# Reshaping an antibody against chorismate mutase

An arginine stands in the middle of a largely helical site on bacterial chorismate mutase, with acidic and hydrophobic side chains on either side. The binder is an antibody Fv. Structures and outcomes here are computed, so effects on binding are plausible guesses rather than measurements.

Target sequence: MEIKECSSLEEARKEIDKLDDQIVELIAARNAYIRQLAHFKDSVDEIKAEDRIADVINHVRSKAIELDLSPNLINDLYLRMIDAMVDTEVAEFKNAKNF

Starting antibody: VH: EVQLVESGAEVKKPGASVKVSCKASGYFFRYYLITWVRQAPGQGLEWMGWISPRRRETNYAQRLQGRVTMTTDTSTSTAYMELRSLRSDDTAVYYCAREWDYTKENPQIDFDPWGQGTLVTVSS VL: DIQMTQSPSSLSASVGDRVTITCRASQSVSRYLNWYQQKPGKAPKLLISAAKILESGVPSRFSGSGSGTDFTLTISSLQPDDFATYYCQQGRTTPLTFGQGTKLEIK

Folding the sequences together gives this model.
Amino acid sequence: MEIKECSSLEEARKEIDKLDDQIVELIAARNAYIRQLAHFKDSVDEIKAEDRIADVINHVRSKAIELDLSPNLINDLYLRMIDAMVDTEVAEFKNAKNF
Amino acid sequence: EVQLVESGAEVKKPGASVKVSCKASGYFFRYYLITWVRQAPGQGLEWMGWISPRRRETNYAQRLQGRVTMTTDTSTSTAYMELRSLRSDDTAVYYCAREWDYTKENPQIDFDPWGQGTLVTVSS
Amino acid sequence: DIQMTQSPSSLSASVGDRVTITCRASQSVSRYLNWYQQKPGKAPKLLISAAKILESGVPSRFSGSGSGTDFTLTISSLQPDDFATYYCQQGRTTPLTFGQGTKLEIK
């Protein structure tokens, strides 16, 4: 991604707003795929597998390093996001299996 | 706020043991190692080893093998480091630090944050 | 074990100076080299990870470079808050090892 050199506070805030829209869209898409994953899993334990969560974090830490972004920053953000989404995936799993 | 808060300074005699605590807050304790690093007065930093709360594993520096035990209590988010058979050259500030718990690939190991340090003085 | 050697062991500099500290690893650590700042009586603070990644809250006058065995920490315009001891640390394999430190003093 090419970063624009902004000439004002207002211009910089507009660019950040565009990025925030994109980030929220990507999170929504990610959430939709998490709901699909619930249908392929055999148990709640598989959804809550800490080793699988750690693998996802290893992946995003590696990506952060490639982009010269703090891996500790992205680690903290992703863990919080994933922890919140575990409840959504469990609910989707139970809904798919109750029939 | 991510914080590691260590127990207070200790004065010990040679041959005794010391147990330093490190209470973590502000993050998911189980997903990170607690690593212990010590620093003798006027000296550099020496890695002592780590403990994984999630995997219930430890890895100790070879020089300390047999004298050190690291444990955790996940219900209180607290790590402990015990050093036995103390000698005068064990006088140091003992730091705990947070390290990401890599299990397969190890792209980058760093320490952030650190506890404030615990001075352990070993003297007669 | 991977030995980390810093140079110089100490230096004196004035506010506004450009300061360079080097770190050499006894074998390649790729880019897995970190820099810490430690003030007297305080814990080390992570400044730079993975050779060149500036950590949150660290002023942009700090920068890092290098890969393999040779690494550099640079402070572009020294400030009073920057007088401290600096450590490099390889983050590739255990035992994780630190450089011996570089003490930066006011001239």

Numbering is sequential along each chain, not by an antibody scheme. Binder residues are marked heavy or light, and unmarked residues are the target's. Each trial alters the parent sequence, the best design so far, and swaps carry forward only where stated.

## Trial 1

Heavy R98H/Y102V replaces two CDR-H3 residues, which form a salt bridge with D76 and a hydrogen bond to R61, respectively. With these swaps, the binder is predicted to hold the target less firmly. The histidine finds no lasting partner, and the valine only grazes N58. Leaving D76 without its countercharge is a likely cost, though neither swap is tested alone.

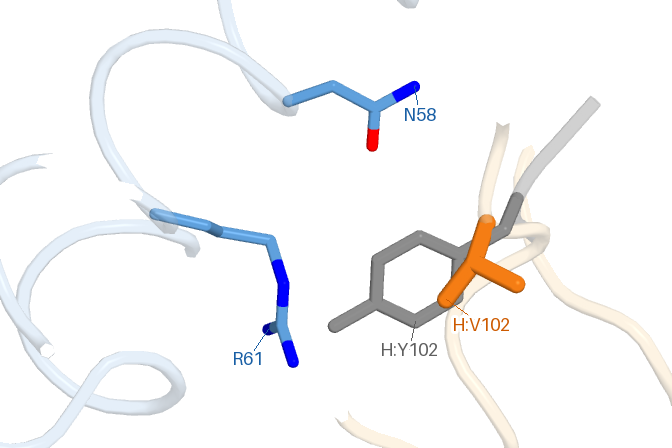
Heavy Y102V near N58 and R61, with the old side chain gray, the new one orange and target residues blue. Each close-up shows one of several predicted models, with close polar atoms joined by dashes; the discussion ignores those that don't recur across predictions.

## Trial 2

Heavy D110G/light I53A trims an aspartate that hydrogen-bonds to N72 and an isoleucine resting against I65 and the D68–S70 loop. The model predicts impaired binding. The glycine loses touch, and the alanine merely brushes L69, S70 and P71. Both are probably too small to span the interface.

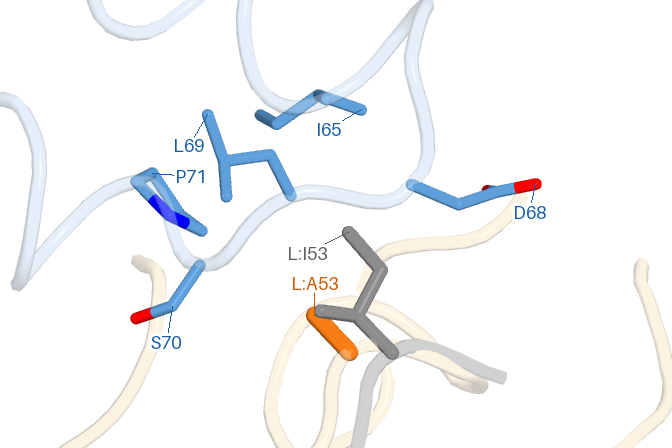
Light I53A beside I65 and the stretch from D68 to P71.

## Trial 3

Heavy Y31E/light R31A changes a tyrosine lying against E50, I53 and L79, and an arginine that pairs with D68 and hydrogen-bonds to the I65 backbone. Incorporating them is expected to reduce affinity sharply. The glutamate sits near E50, while the alanine has no stable contact. Charge repulsion plausibly compounds the lost salt bridge.

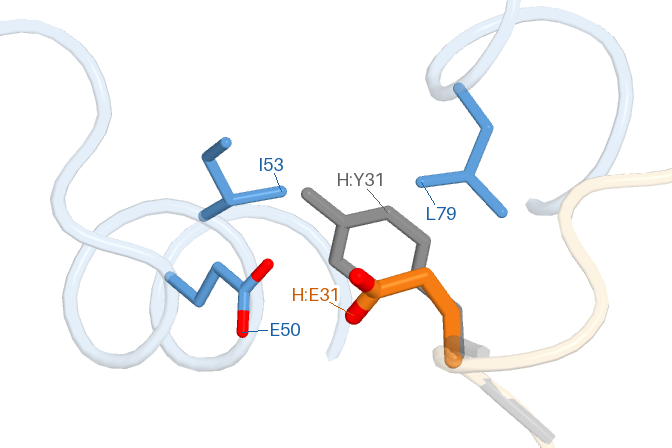
Heavy Y31E with E50, I53 and L79.

## Trial 4

Heavy Y31I/light R31V/light I53R revisits the tyrosine on L79, the arginine paired with D68 and the isoleucine on the target loop. The modelled binder holds the target far less firmly. Heavy I31 trades L79 for A54, and light V31 disengages. Light R53 pairs with D68 but leaves I65, suggesting that a substitute salt bridge cannot offset the other losses.

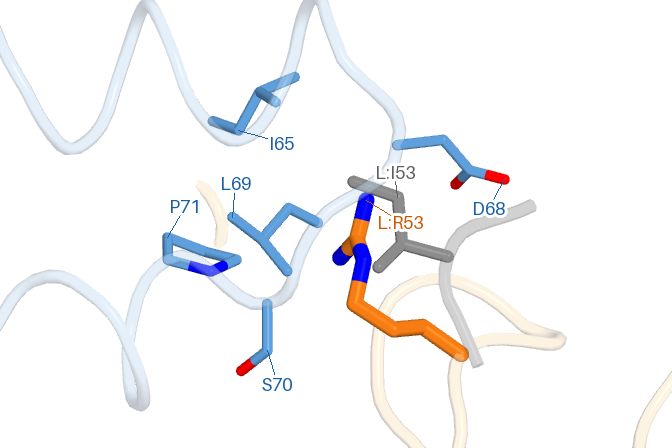
Light I53R among I65, D68, L69, S70 and P71.

## Trial 5

Heavy W100Y/light A50Y changes a central tryptophan and an alanine that skims I65. The tryptophan covers A54, I57, R61 and N75 and hydrogen-bonds to N58. The prediction is severely impaired binding. Heavy Y100 keeps all those partners except A54, and light Y50 settles on I65, while heavy R54 loses its bridge to D51. The smaller heavy-chain ring may fit poorly, or the light-chain tyrosine may crowd the interface; the contacts hardly explain so large a drop.

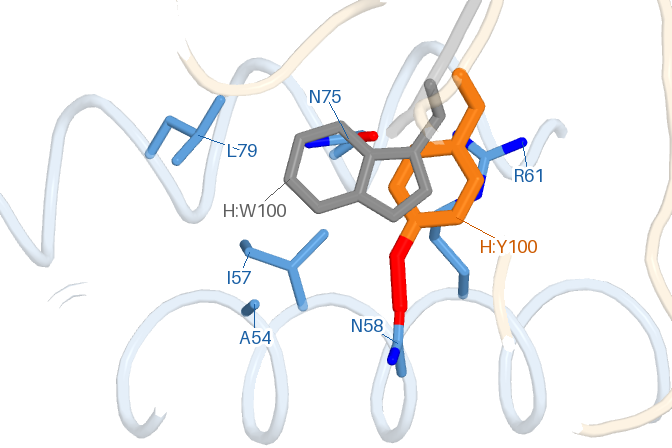
Heavy W100Y with A54, I57, N58, R61 and N75.

## Trial 6

Heavy Y31I/R54T/Y102R replaces the tyrosine on L79, a CDR-H2 arginine that touches E50 and pairs with D51, and the tyrosine bonded to R61. These swaps are expected to reduce affinity. The isoleucine again misses L79, the threonine scarcely reaches E50, and the new arginine goes unpartnered. Reduced hydrophobic cover and lost charge pairing may both contribute.

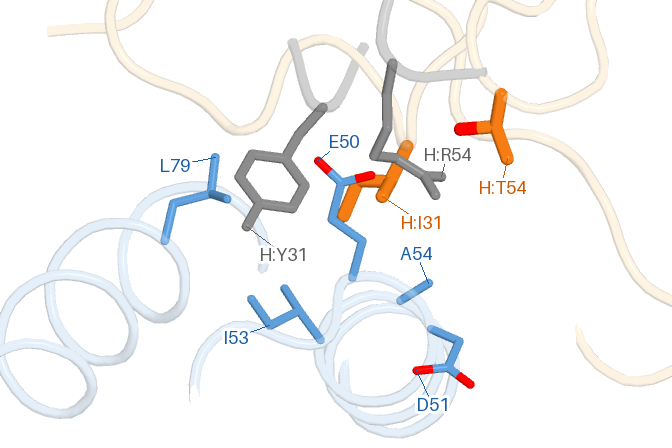
Heavy Y31I/R54T near E50, D51, I53, A54 and L79.

## Trial 7

Heavy W100I/light R31I puts isoleucine in place of the central tryptophan and the arginine on I65 and D68. The binder is predicted to hold the target much less firmly. The model cannot place it reliably, so new contacts cannot be read. Isoleucine offers neither a broad ring nor a charge, which may leave both regions unanchored.

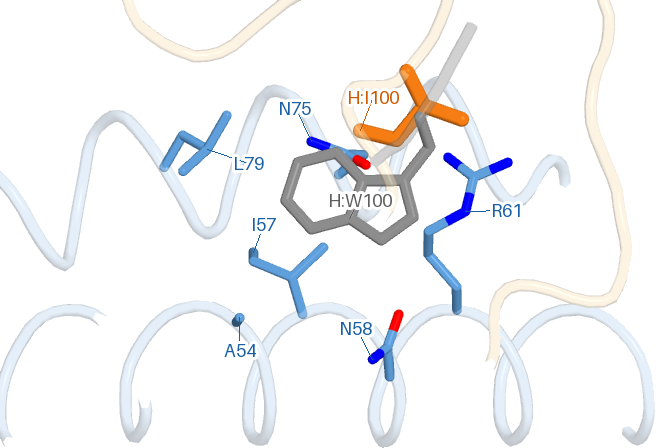
Heavy W100I with target residues including I57, N58, R61 and N75.

## Trial 8

Heavy F28S/R30Y/S52L alters a phenylalanine spanning L79, R80 and D83, an arginine paired with E50, and a serine without a regular partner. The model points to impaired binding. Heavy S28 hydrogen-bonds to D83 and heavy Y30 to E50, while the leucine stays idle. These bonds seem poor compensation for ring packing and a salt bridge.

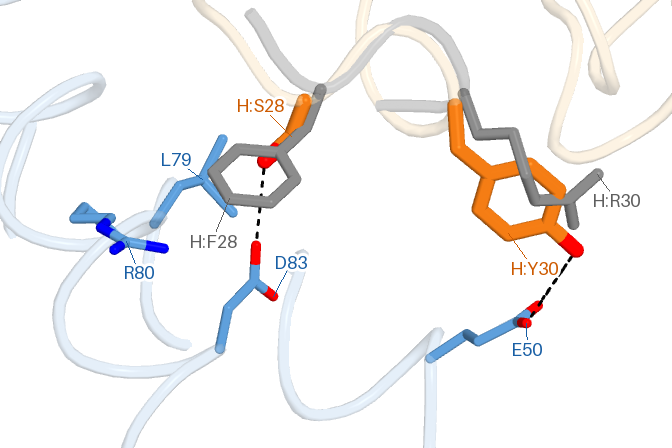
Heavy F28S/R30Y with E50, L79, R80 and D83.

## Trial 9

Heavy Y32N/R98Y changes both partners of D76: a hydrogen-bonding tyrosine that also touches N75 and L79, and a salt-bridging arginine. Incorporating the pair is predicted to reduce affinity. Neither replacement maintains contact, so the likely cost is leaving this stretch of helix less well held.

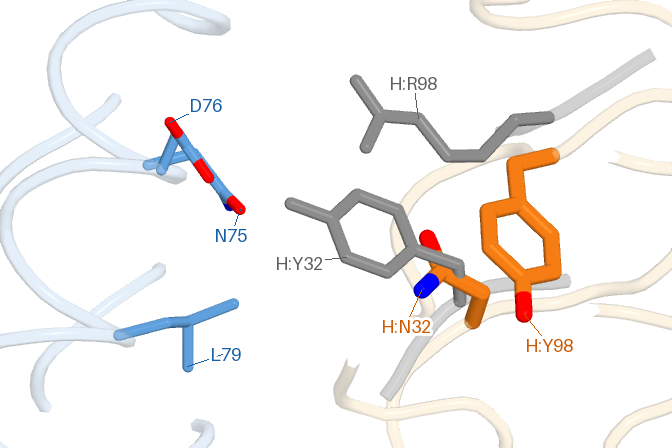
Heavy Y32N/R98Y beside N75, D76 and L79.

## Trial 10

Heavy G26T/heavy D110E/light R31W replaces a glycine grazing R80, the aspartate bonded to N72 and the arginine paired with D68. The modelled binder holds the target less firmly. The threonine makes no lasting contact, the longer glutamate bridges to R61, and the tryptophan only brushes I65. Losing the arginine's contacts, along with the bond from heavy W100 to N58, may outweigh the new bridge.

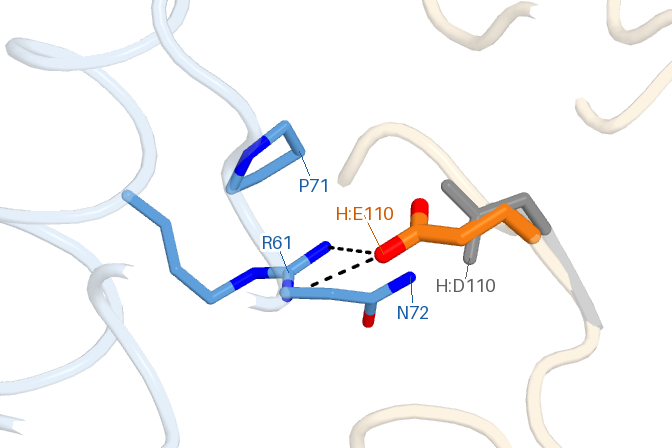
Heavy D110E with R61, P71 and N72.

## Trial 11

Heavy R30F/Y31H/T103M changes the arginine paired with E50, the tyrosine across E50, I53 and L79, and a threonine just reaching N58. The computed result is essentially unaltered binding, and the parent sequence stays. The phenylalanine lies on E50, the histidine keeps only L79, and the methionine reaches A54. New CDR-H3 contacts may balance the lost salt bridges to E50 and D51.

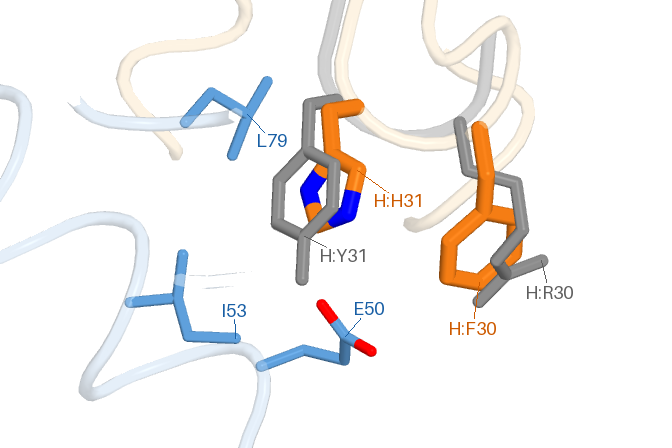
Heavy R30F/Y31H near E50, I53 and L79.

## Trial 12

Heavy Y32Q/heavy D110E/light R31K alters the tyrosine on N75, D76 and L79, the aspartate on N72 and the arginine on I65 and D68. The swaps are expected to lower affinity. The glutamate keeps the N72 bond and adds R61, but the glutamine disengages and the lysine misses D68. Positive charge alone apparently cannot reproduce arginine's reach and bonding geometry, and the missing ring may matter too.

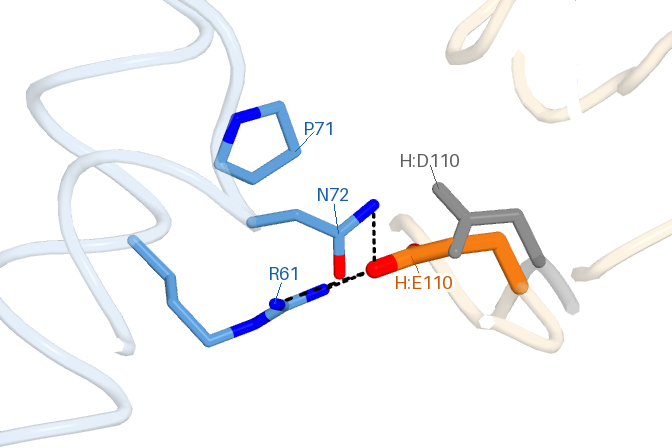
Heavy D110E beside R61, P71 and N72.

## Trial 13

Heavy Y31F/Y32F/Y102N replaces three tyrosines: the first lies across E50, I53 and L79, the second hydrogen-bonds to N75 and D76, and the third to R61. The binder is predicted to hold the target more firmly, and this becomes the parent sequence. Both phenylalanines preserve the old packing, the tyrosine hydrogen bonds disappear, and the asparagine skims N58. The contacts do not explain the gain. One possibility is that stripping water from the hydroxyls costs more than their bonds repay.

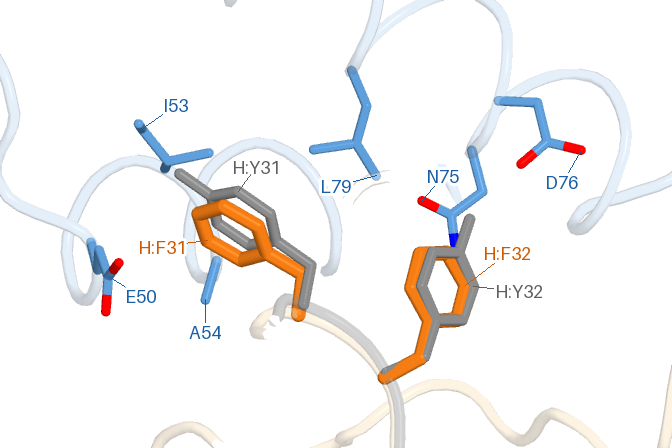
Heavy Y31F/Y32F with E50, I53, N75, D76 and L79.

## Trial 14

Heavy F32Y/R54T returns a hydroxyl to the ring on N75 and L79 and replaces the arginine paired with D51. The model predicts impaired binding. The tyrosine regains its bonds to N75 and D76, but the threonine misses D51, and heavy K104 loses its bridge to D55. Weaker pairing with this acidic patch is a plausible cause, though the hydroxyl may contribute.

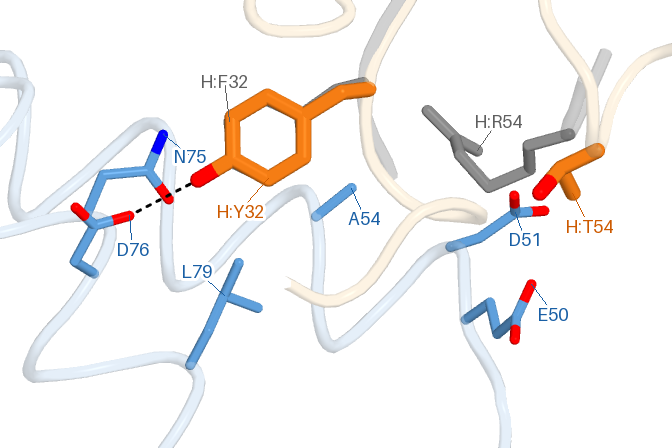
Heavy F32Y/R54T with E50, D51, N75, D76 and L79.

## Trial 15

Heavy F31Y/R54Y/K104Q changes the ring across E50, I53 and L79 and the basic residues paired with D51 and D55. Incorporating them is expected to reduce affinity. Packing largely survives, but both salt bridges vanish, as does the bond from light R31 to the I65 backbone. This again suggests that the acidic patch favors positive partners.

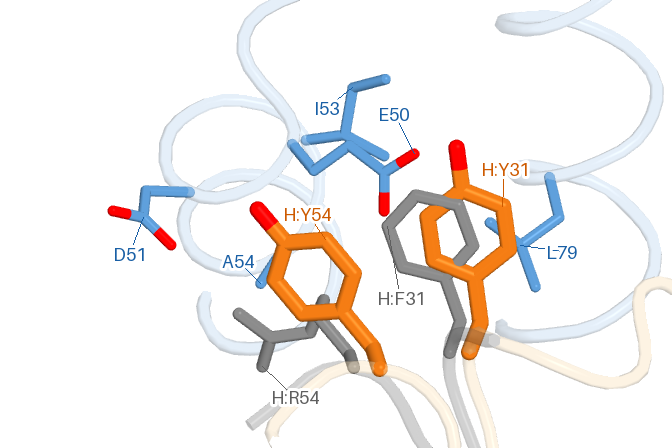
Heavy F31Y/R54Y near E50, D51, I53 and L79.

## Trial 16

Heavy T103Y/light S49L enlarges a CDR-H3 threonine and a framework serine, which only graze N58 and P71, respectively. The modelled binder holds the target more firmly, and both swaps join the parent sequence. The tyrosine lies along D51, A54 and D55, hydrogen-bonding to D55 and the D51 backbone, while the leucine rests against P71. Heavy N102 now bonds to N58, and heavy D110 bridges to R61. Filling unused space while keeping existing anchors probably helps, though the two contributions cannot be separated.

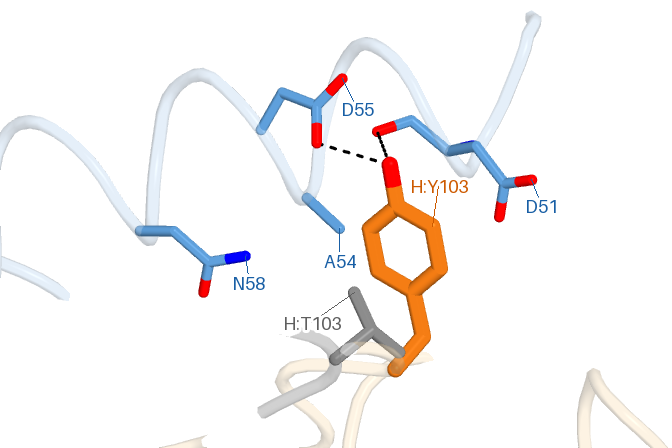
Heavy T103Y with D51, A54, D55 and N58.

## Trial 17

Heavy F31L/light K52Y/light I53M replaces the ring across E50, I53 and L79, a lysine paired with D68, and the isoleucine on I65 and the loop. The prediction is severely impaired binding. The leucine retains only E50, the tyrosine hardly meets D68, and the methionine loses I65 and S70. Alongside the lost charge, this suggests that hydrophobic side chains also need a matching shape.

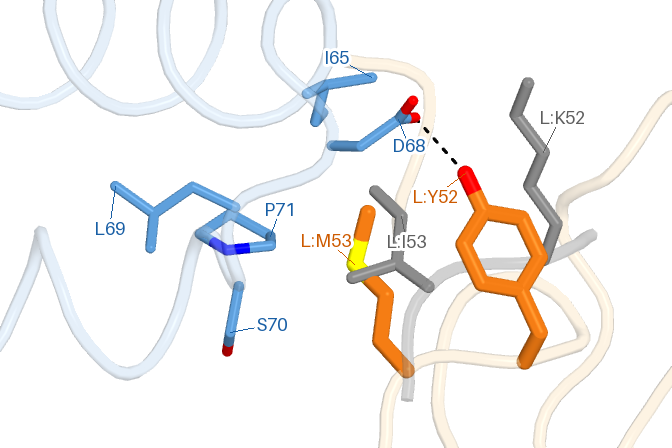
Light K52Y/I53M beside I65 and the stretch from D68 to P71.

## Trial 18

Heavy F28L/R30E changes the phenylalanine on L79, R80 and D83 and the arginine paired with E50. The pair is expected to reduce affinity. The leucine loses R80, and the glutamate sits close to E50. Turning attraction into repulsion is a likely cost, perhaps with some from the lost ring.

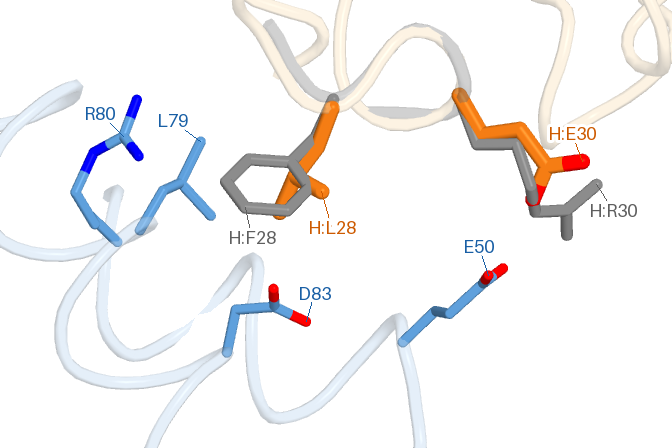
Heavy F28L/R30E with E50, L79, R80 and D83.

## What this target wants

The best predicted design comes from trial 16 and combines heavy Y31F/Y32F/Y102N/T103Y with light S49L. Its interface is modelled with confidence.

Final antibody: VH: EVQLVESGAEVKKPGASVKVSCKASGYFFRFFLITWVRQAPGQGLEWMGWISPRRRETNYAQRLQGRVTMTTDTSTSTAYMELRSLRSDDTAVYYCAREWDNYKENPQIDFDPWGQGTLVTVSS VL: DIQMTQSPSSLSASVGDRVTITCRASQSVSRYLNWYQQKPGKAPKLLILAAKILESGVPSRFSGSGSGTDFTLTISSLQPDDFATYYCQQGRTTPLTFGQGTKLEIK

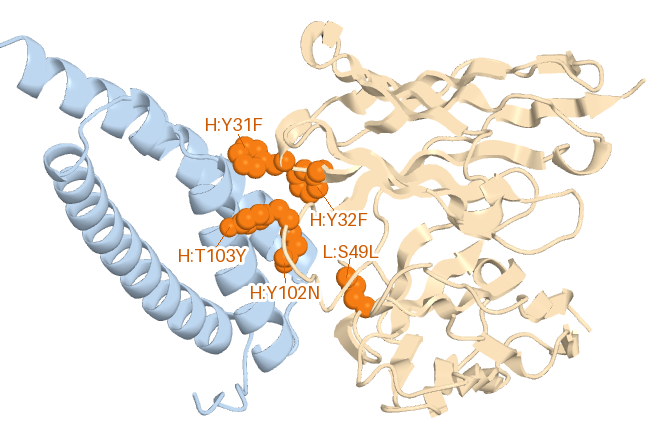
The final complex, with the target pale blue, the binder pale orange and changed side chains as orange spheres.

The predictions favor aromatic cover along the target's helices: phenylalanines at heavy 28, 31 and 32 around L79, tryptophan at heavy 100 over I57 and R61, and tyrosine at heavy 103 beside D51 and D55. Around the loop, they favor isoleucine at light 53 and leucine at light 49. Small polar side chains suit heavy 102 and 110, with asparagine facing N58 and aspartate facing R61 and N72.

They also favor positive partners for the target's acids: heavy R30 for E50, heavy R54 for D51, heavy K104 for D55, heavy R98 for D76, and light R31 and light K52 for D68. Because swaps come in groups, each preference is an inference. Taken together, the predictions argue against placing acids near E50, shrinking the central tryptophan, putting aliphatic residues at heavy 31, or replacing light R31, even with lysine.